User: A phenylalanine on one strand, near a helix rich in leucine and isoleucine, marks the site on this target, the RelE toxin of the RelE/RelB toxin-antitoxin system from Pseudidiomarina woesei.

The target sequence is: MTFVETSLFTRQMNECSTDDELRMLQIELIANPEKGAVIPGAGGLRKVRMGIGNSGKSGGARVINYFAQPEYIYLLFVYLKSKKINLSAKEKSILTTLVAQLKGDMK

The starting binder, a 92-residue minibinder, is: NKKKKKAKKKKKKLKKELEILYRYFKEVKREIKKNGGKATRRTRRLMRFIRRRLVEALVEIVLVMQVLGPDEELEEMFEMIKEMLEYMRKFQ

Here is the predicted structure of the unmutated complex.
Amino acid sequence: MTFVETSLFTRQMNECSTDDELRMLQIELIANPEKGAVIPGAGGLRKVRMGIGNSGKSGGARVINYFAQPEYIYLLFVYLKSKKINLSAKEKSILTTLVAQLKGDMK
Amino acid sequence: NKKKKKAKKKKKKLKKELEILYRYFKEVKREIKKNGGKATRRTRRLMRFIRRRLVEALVEIVLVMQVLGPDEELEEMFEMIKEMLEYMRKFQ
């Protein structure tokens, strides 16, 4: 399993989490690459919960990722659960274009 | 407010980065034309660099759009990215 981070994801993780928290997420995704919820209309992107410190069930972060079967997981960006994200149709269109590009790059 | 100001600064930075990437893209087109419509190994490497940076730009556009809402410049940047990706797909 190969994890590919965007530079944005790396910066966000450096600001909001620890290396141990990233390792725990990676272990979870290795065990279950399809973990988390599929984002409707975004080309197969998923959001998966990631613990940050002792933030509890209502806290923590969401990692937006793409499982490019069978061996790649793209870690795209992070947001805190307290900062609600509602993707517009246009934003989903942008993400669908992104996913199509990720699929093409694998070949 | 502070969040919108930060997002507008990110938009400016993203626009400048896309202008640079578009200059590299024009170089790609020029090199392919000079090489009889075919991409060399060096040109393919440059295209992979551009595509990777464009993927990151798409993520950043979404995040800035989340803060600013609909924005004409962000939409123009998206169209610009689509143009570059569509062209380069022919040579994957």

How do they meet?

Reply: All structures and binding effects here are computed estimates, untested by experiment. The binder's second helix lays V55, L58, V59, V62 and L63 across a hydrophobic surface formed by that phenylalanine, F77, and the target's L8, I94, L95, L98 and L102. Binder E56, E60 and Q66 make polar contacts with target S7, R11 and E91, respectively, while the third helix adds F78 and L85. Each design is compared with the reference, the best binder so far.

User: What does K10→M do? This lysine in the binder's first helix has no stable contact with the target.

Reply: It is predicted to be neutral. Methionine finds no lasting partner either, so the starting binder remains the reference.

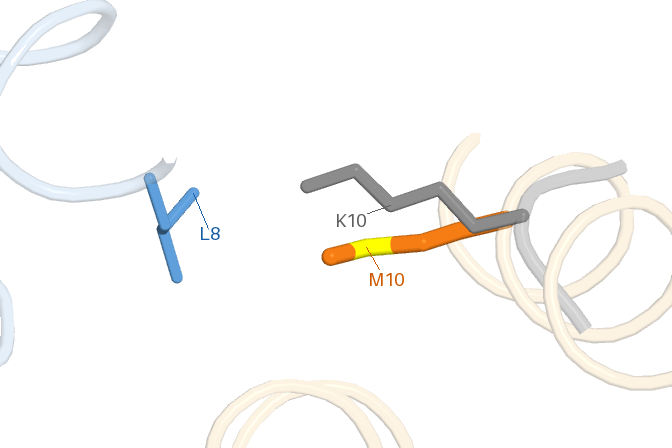
K10→M near target L8, with the old side chain in gray, the new one in orange and target residues in blue. Throughout, dashed lines are the polar contacts of just the one model drawn; the discussion ignores those that don't recur across predictions.

User: What about Y22→K with M65→S? Y22 is off the interface, while M65, in the second helix, rests against target K90, E91 and I94.

Reply: Predicted binding is about the same, and neither edit is kept. K22 stays clear of the target. S65 gives up K90 and I94 but hydrogen-bonds to E91, and binder F78 picks up target S93. The new interactions may offset the lost ones.

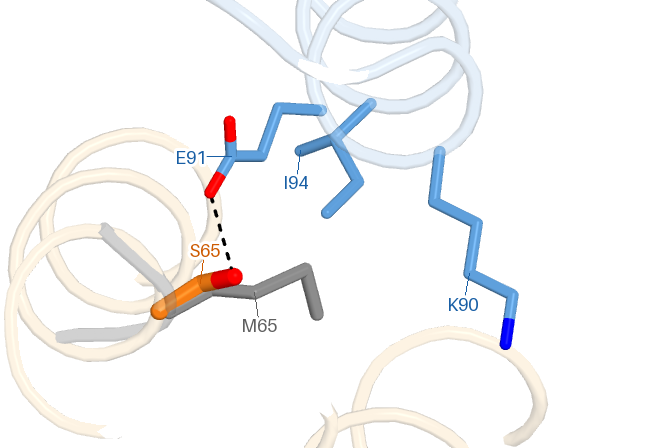
M65→S with target K90, E91 and I94.

User: And E56→K with L63→M? E56 lies against target T6 and hydrogen-bonds to the side chain and backbone of S7. L63 touches target L8 and F77.

Reply: The pair is predicted to impair binding. M63 keeps the leucine's partners, but K56 only grazes S7. Lysine cannot accept hydrogen bonds as glutamate does, and it brings a positive charge near target R11. That is the likelier cause, although the edits are not separated.

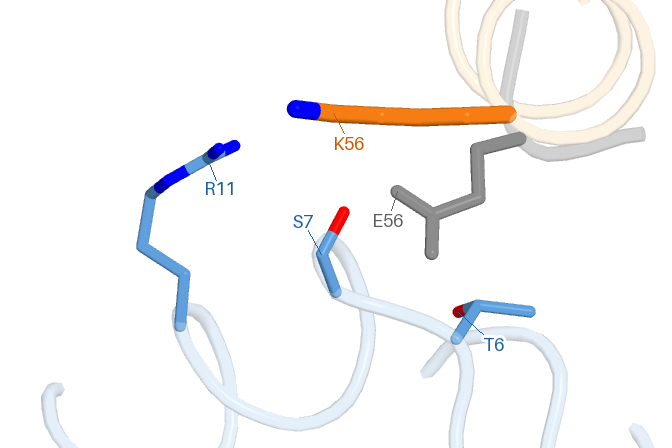
E56→K with target T6, S7 and R11.

User: How does L58→S fare? The leucine sits against I94, T97 and L98 on the target's helix.

Reply: Predicted binding is weaker. Serine hardly reaches I94 and loses the other partners, and binder V55 loses target Q101. Small gains elsewhere do not compensate, probably because a short polar side chain leaves this hydrophobic patch poorly covered.

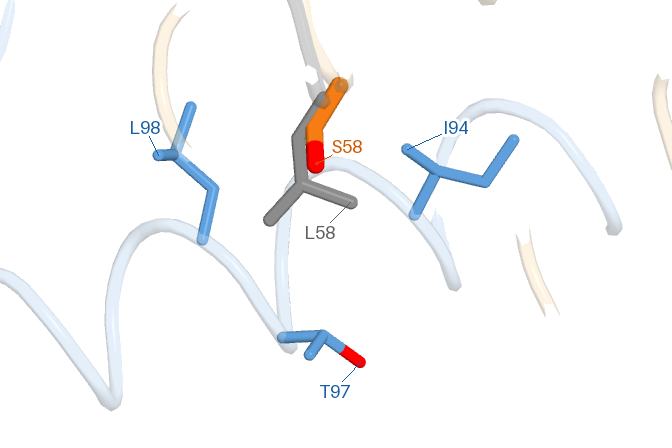
L58→S with target I94, T97 and L98.

User: Take E56→H with F78→M. E56 has its hydrogen bonds to target S7, and F78 leans on target I94 and T97.

Reply: This design is predicted to be strongly deleterious. It has no reliable placement on the target, so new contacts cannot be read. Losing the carboxylate or the aromatic ring could each matter, and neither can be singled out.

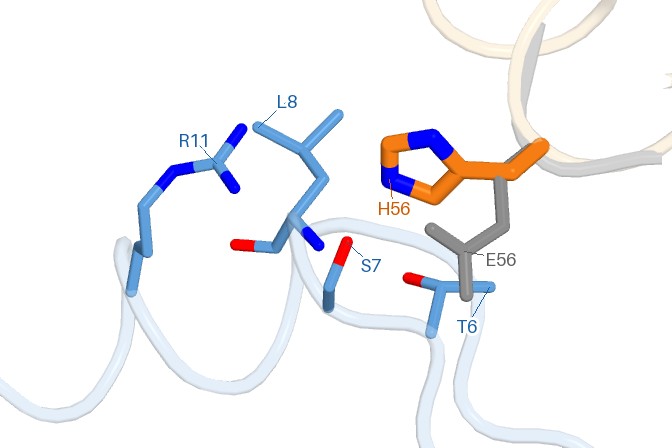
E56→H, overlaid on the earlier design's pose, with target T6, S7, L8 and R11.

User: What happens with V59→L and L85→F? V59 touches target F77 and L98, and L85, in the third helix, touches target Q101.

Reply: Together they are predicted to improve binding, and this design becomes the reference. L59 keeps F77 and L98 while extending to target T6, L8 and L76. F85 keeps Q101 and adds T97. Both larger side chains seem to cover surface that the smaller ones leave open, so the credit cannot be assigned to either alone.

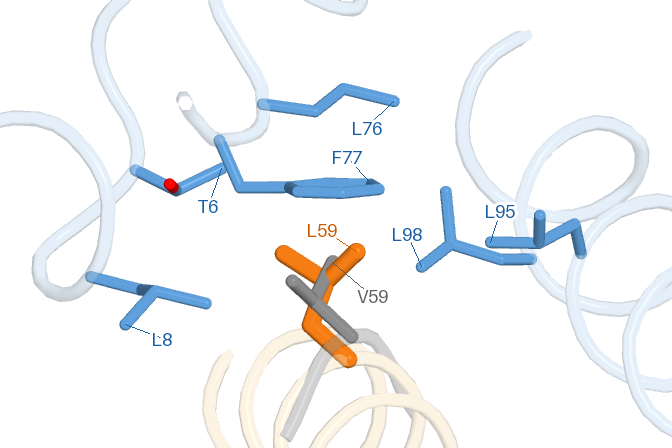
V59→L with target T6, L8, L76, F77, L95 and L98.

User: Does R52→T change anything? This arginine in the second helix makes no persistent target contact.

Reply: Predicted binding is essentially unchanged, and the reference stands. Threonine makes no lasting contact either, which suggests that the arginine's charge contributes little.

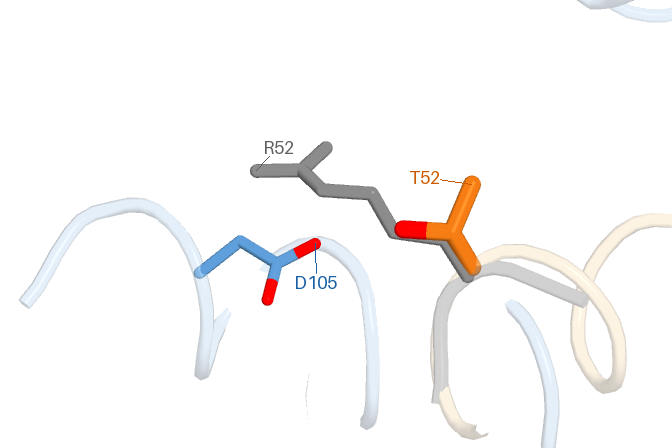
R52→T near target D105.

User: What about V62→L with K82→L? V62 nestles among target E91, I94 and L95, while K82 just brushes target T97.

Reply: The combination is predicted to be deleterious. L82 settles against T97, and L62 reaches F77 but loses I94. Binder L59 also loses target L76, and Q66 loses its hydrogen bonds to target N86 and E91. Leucine's different shape at 62 may displace its neighbors, though an effect of K82→L cannot be excluded.

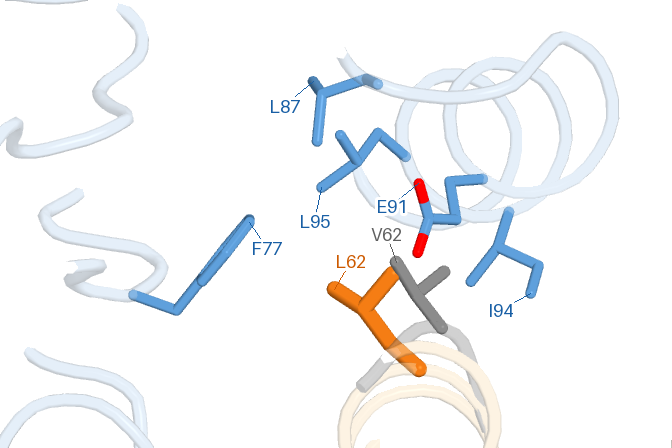
V62→L with target F77, L87, E91, I94 and L95.

User: And L58→H with L59→F? L58 covers target I94, T97 and L98, and L59 spans target T6, L8, L76, F77 and L98.

Reply: Predicted binding is much weaker, and no dependable bound structure emerges. Two rigid rings, one of them polar, plausibly fit badly where the leucines fit closely, but their separate effects are unknown.

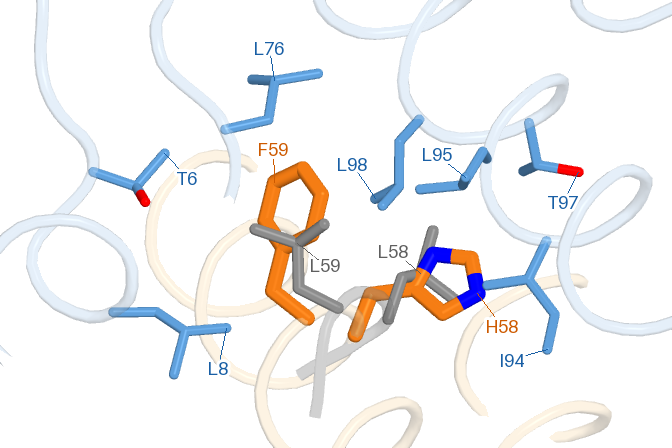
L58→H and L59→F with target T6, L8, L76, I94, L95, T97 and L98.

User: What does L58→F do by itself, replacing the leucine that lies on target I94, T97 and L98?

Reply: It is predicted to impair binding severely. The binder shifts, and F58 meets E91, I94, L95 and L98. Binder L59 loses L98, and V62 loses I94 and L95, despite some gains around target Q101, L102 and D105. The ring appears to take over its neighbors' space, so hydrophobicity alone seems insufficient here.

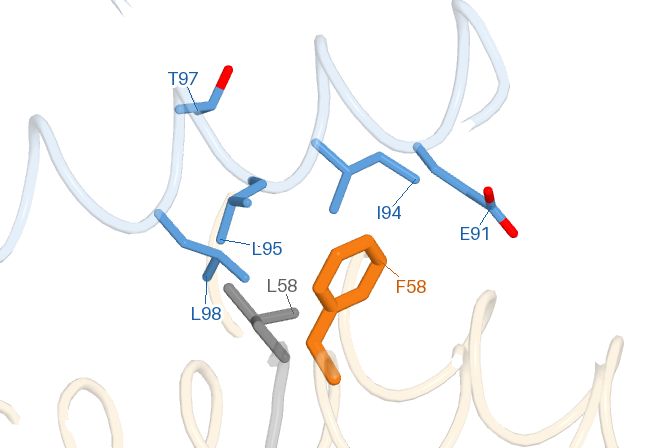
L58→F with target E91, I94, L95, T97 and L98.

User: How about Q66→K? The glutamine hydrogen-bonds to target E91 and the backbone of target N86.

Reply: The edit is predicted to be neutral and is not kept. Lysine preserves the N86 bond, forms a salt bridge with E91 and touches target I85. Either long hydrogen-bond donor apparently serves, perhaps because water weakens the advantage of a charge pair.

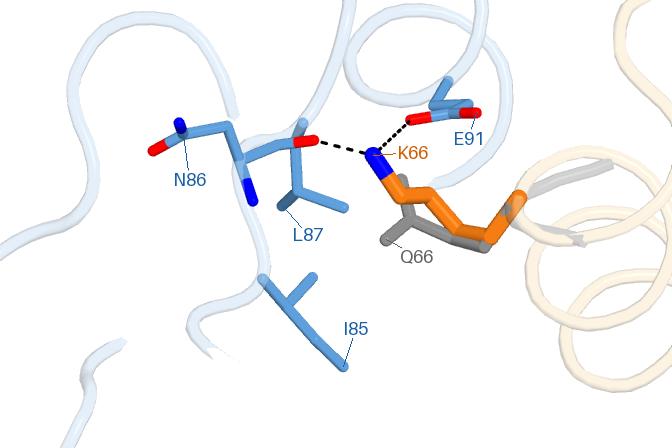
Q66→K with target I85, N86, L87 and E91.

User: Consider R51→F with L58→R. In the reference, R51 only skims target Q101 and D105, while L58 sits on target I94, T97 and L98.

Reply: Predicted binding is far weaker, with no trustworthy pose from which to read contacts. Burying arginine's charge against a hydrophobic patch is a likely problem, consistent with the other replacements at 58. R51→F may contribute too.

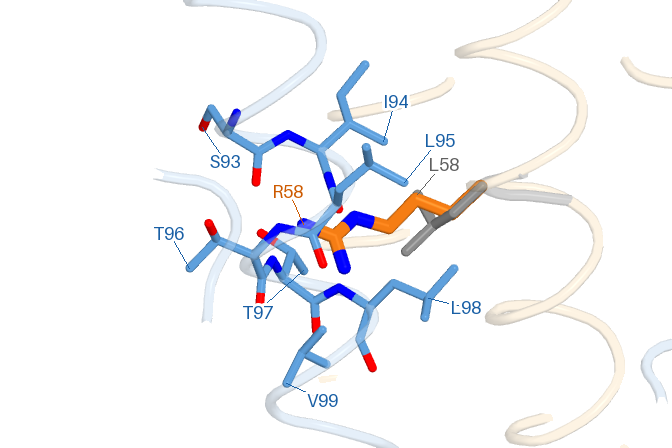
L58→R, overlaid on the earlier design's pose, with target residues S93 through V99.

User: What about E75→I? This glutamate in the third helix has only a slight contact with target K90.

Reply: No real change in binding is predicted, so the reference stays. Isoleucine has no regular partner on the target, and the lost contact seems too marginal to matter.

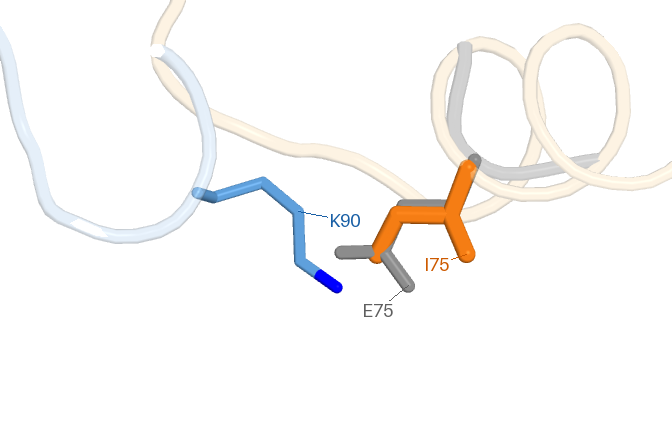
E75→I near target K90.

User: And R52→W, at the arginine with no persistent target contact?

Reply: It is predicted to be strongly beneficial, and this design becomes the reference. Tryptophan lies against target V4, T6, Y74 and M106. Binder R51 also gains a hydrogen bond to the backbone of target D105, and V55 gains target L102. The broad indole ring probably covers a largely nonpolar patch that neither arginine nor the small threonine engages.

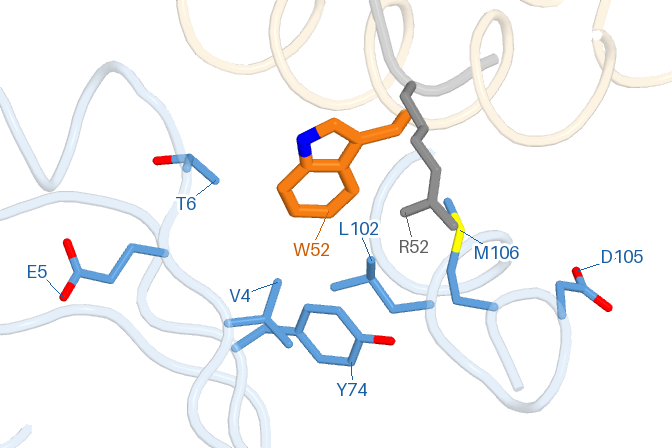
R52→W with target V4, E5, T6, Y74, L102, D105 and M106.

User: What comes of L58→V with F85→S? L58 contacts target I94, T97 and L98, and F85 contacts target T97 and Q101.

Reply: The pair is predicted to impair binding greatly. V58 holds I94 and L98 but loses T97, while S85 scarcely reaches Q101. Binder R51 loses its bond to the D105 backbone, and both R51 and W52 lose target M106. Shrinking both side chains probably loosens the grip along the target's helix, though each edit's share is unclear.

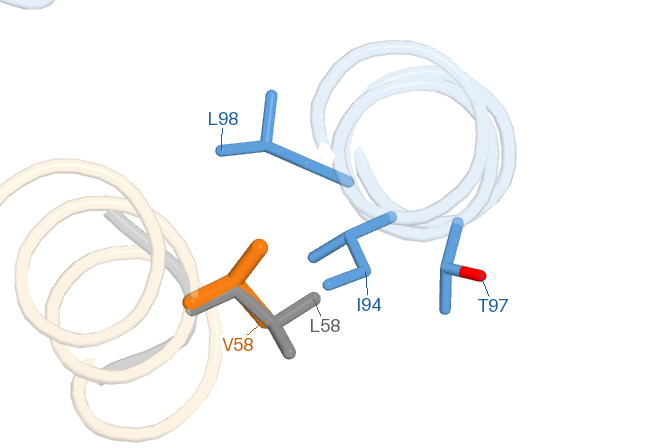
L58→V with target I94, T97 and L98.

User: What does P70→F do? The proline is in a binder loop and has no regular target contact.

Reply: Predicted binding stays about level, and the edit is not carried forward. F70 reaches target K90, while binder L63 loses target F77. A ring against a flexible lysine may offer little, or the gain and loss may cancel.

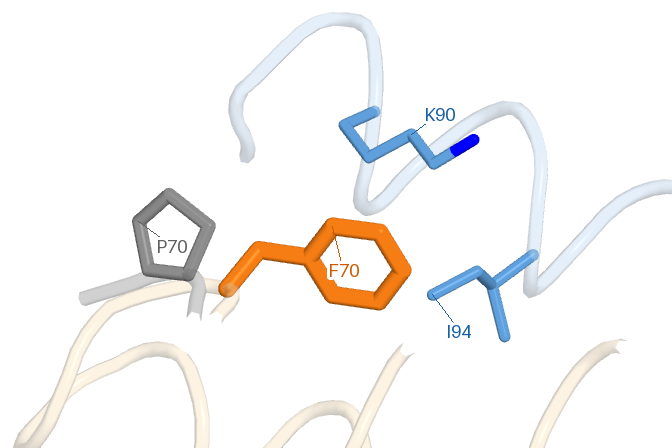
P70→F with target K90 and I94.

User: And Y22→K with K38→R? Neither the first-helix tyrosine nor the loop lysine engages the target.

Reply: These edits are predicted to be neutral, leaving the reference in place. Both new side chains remain off the interface. Binder E56 loses its contact with target T6, at no evident cost.

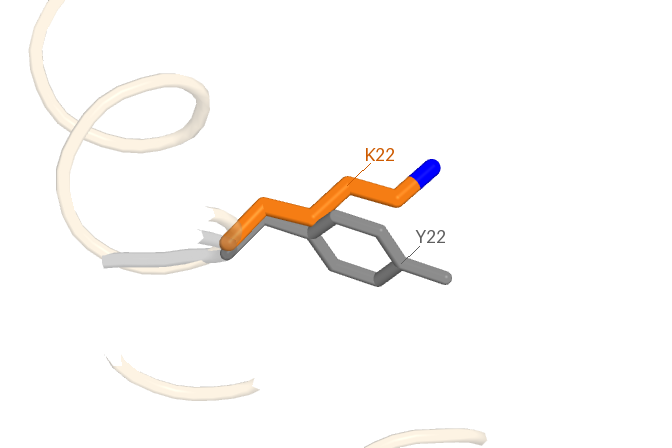
Y22→K, with no target residue close enough to be drawn.

User: How do V62→I and M65→L fare? V62 touches target E91, I94 and L95, and M65 touches target K90, E91 and I94.

Reply: Binding is predicted to be much the same, and neither edit is kept. I62 retains the valine's partners, while L65 retains only K90. Elsewhere, gains at target K90 and M106 accompany losses at T97, F77 and N86. Isoleucine branches next to the backbone as valine does, which may explain why it preserves the I94 contact that leucine loses.

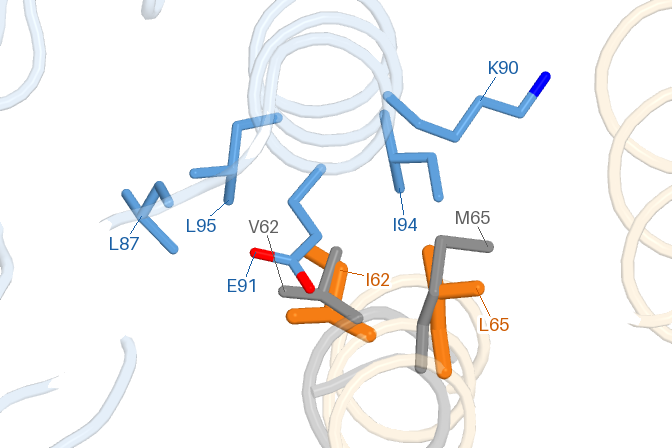
V62→I and M65→L with target L87, K90, E91, I94 and L95.

User: What about M65→S alone, removing the methionine from target K90, E91 and I94?

Reply: On its own it is predicted to be neutral, and the reference holds. Serine again hydrogen-bonds to E91, and the backbone of binder Q66 gains a bond to it too. Position 65 seems able to trade nonpolar contact for polar contact.

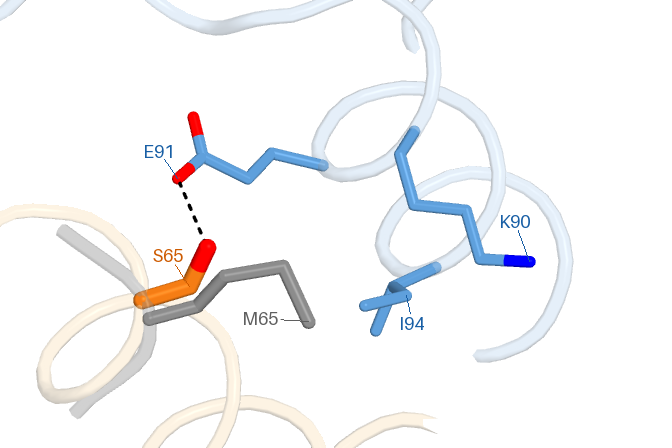
M65→S with target K90, E91 and I94.

User: Which design is best overall?

Reply: The one carrying R52→W, V59→L and L85→F. Its predicted binding is much stronger than that of the starting binder, and its interface is modeled with confidence.

Its sequence is: NKKKKKAKKKKKKLKKELEILYRYFKEVKREIKKNGGKATRRTRRLMRFIRWRLVEALLEIVLVMQVLGPDEELEEMFEMIKEMFEYMRKFQ

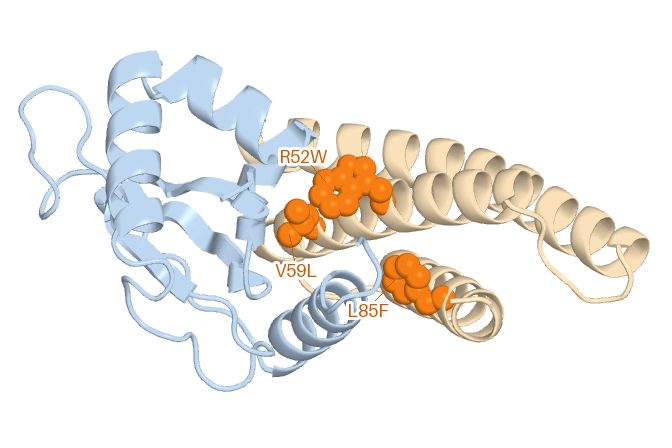
The whole final complex, with the target in pale blue, the binder in pale orange and the side chains that differ from the start as orange spheres.

User: What does this target want from a binder?

Reply: The predictions favor a helix whose hydrophobic side chains closely match the target's surface. At binder position 58 they favor leucine against target I94, T97 and L98: serine and phenylalanine each weaken predicted binding, as do the paired designs containing histidine, arginine or valine. At 52 they favor tryptophan over target V4, T6, Y74 and M106, the clearest single gain. Leucine at 59, reaching target L76 and F77, and phenylalanine at 85, against target T97 and Q101, are favored as a pair. Valine or isoleucine suits 62, and V55, L63 and F78 complete the modeled hydrophobic face.

Around that face, the predictions support glutamate at 56 for hydrogen bonds to target S7, although the evidence comes from paired edits, and glutamine or lysine at 66 for target N86 and E91. Binder E60 pairs with target R11 in the model but is never varied. Positions 10, 22, 38, 65, 70 and 75 tolerate the replacements tried. The changes to avoid, by these predictions, are shrinking the central side chains, putting polar or charged groups among them, and adding rings where the interface is already full.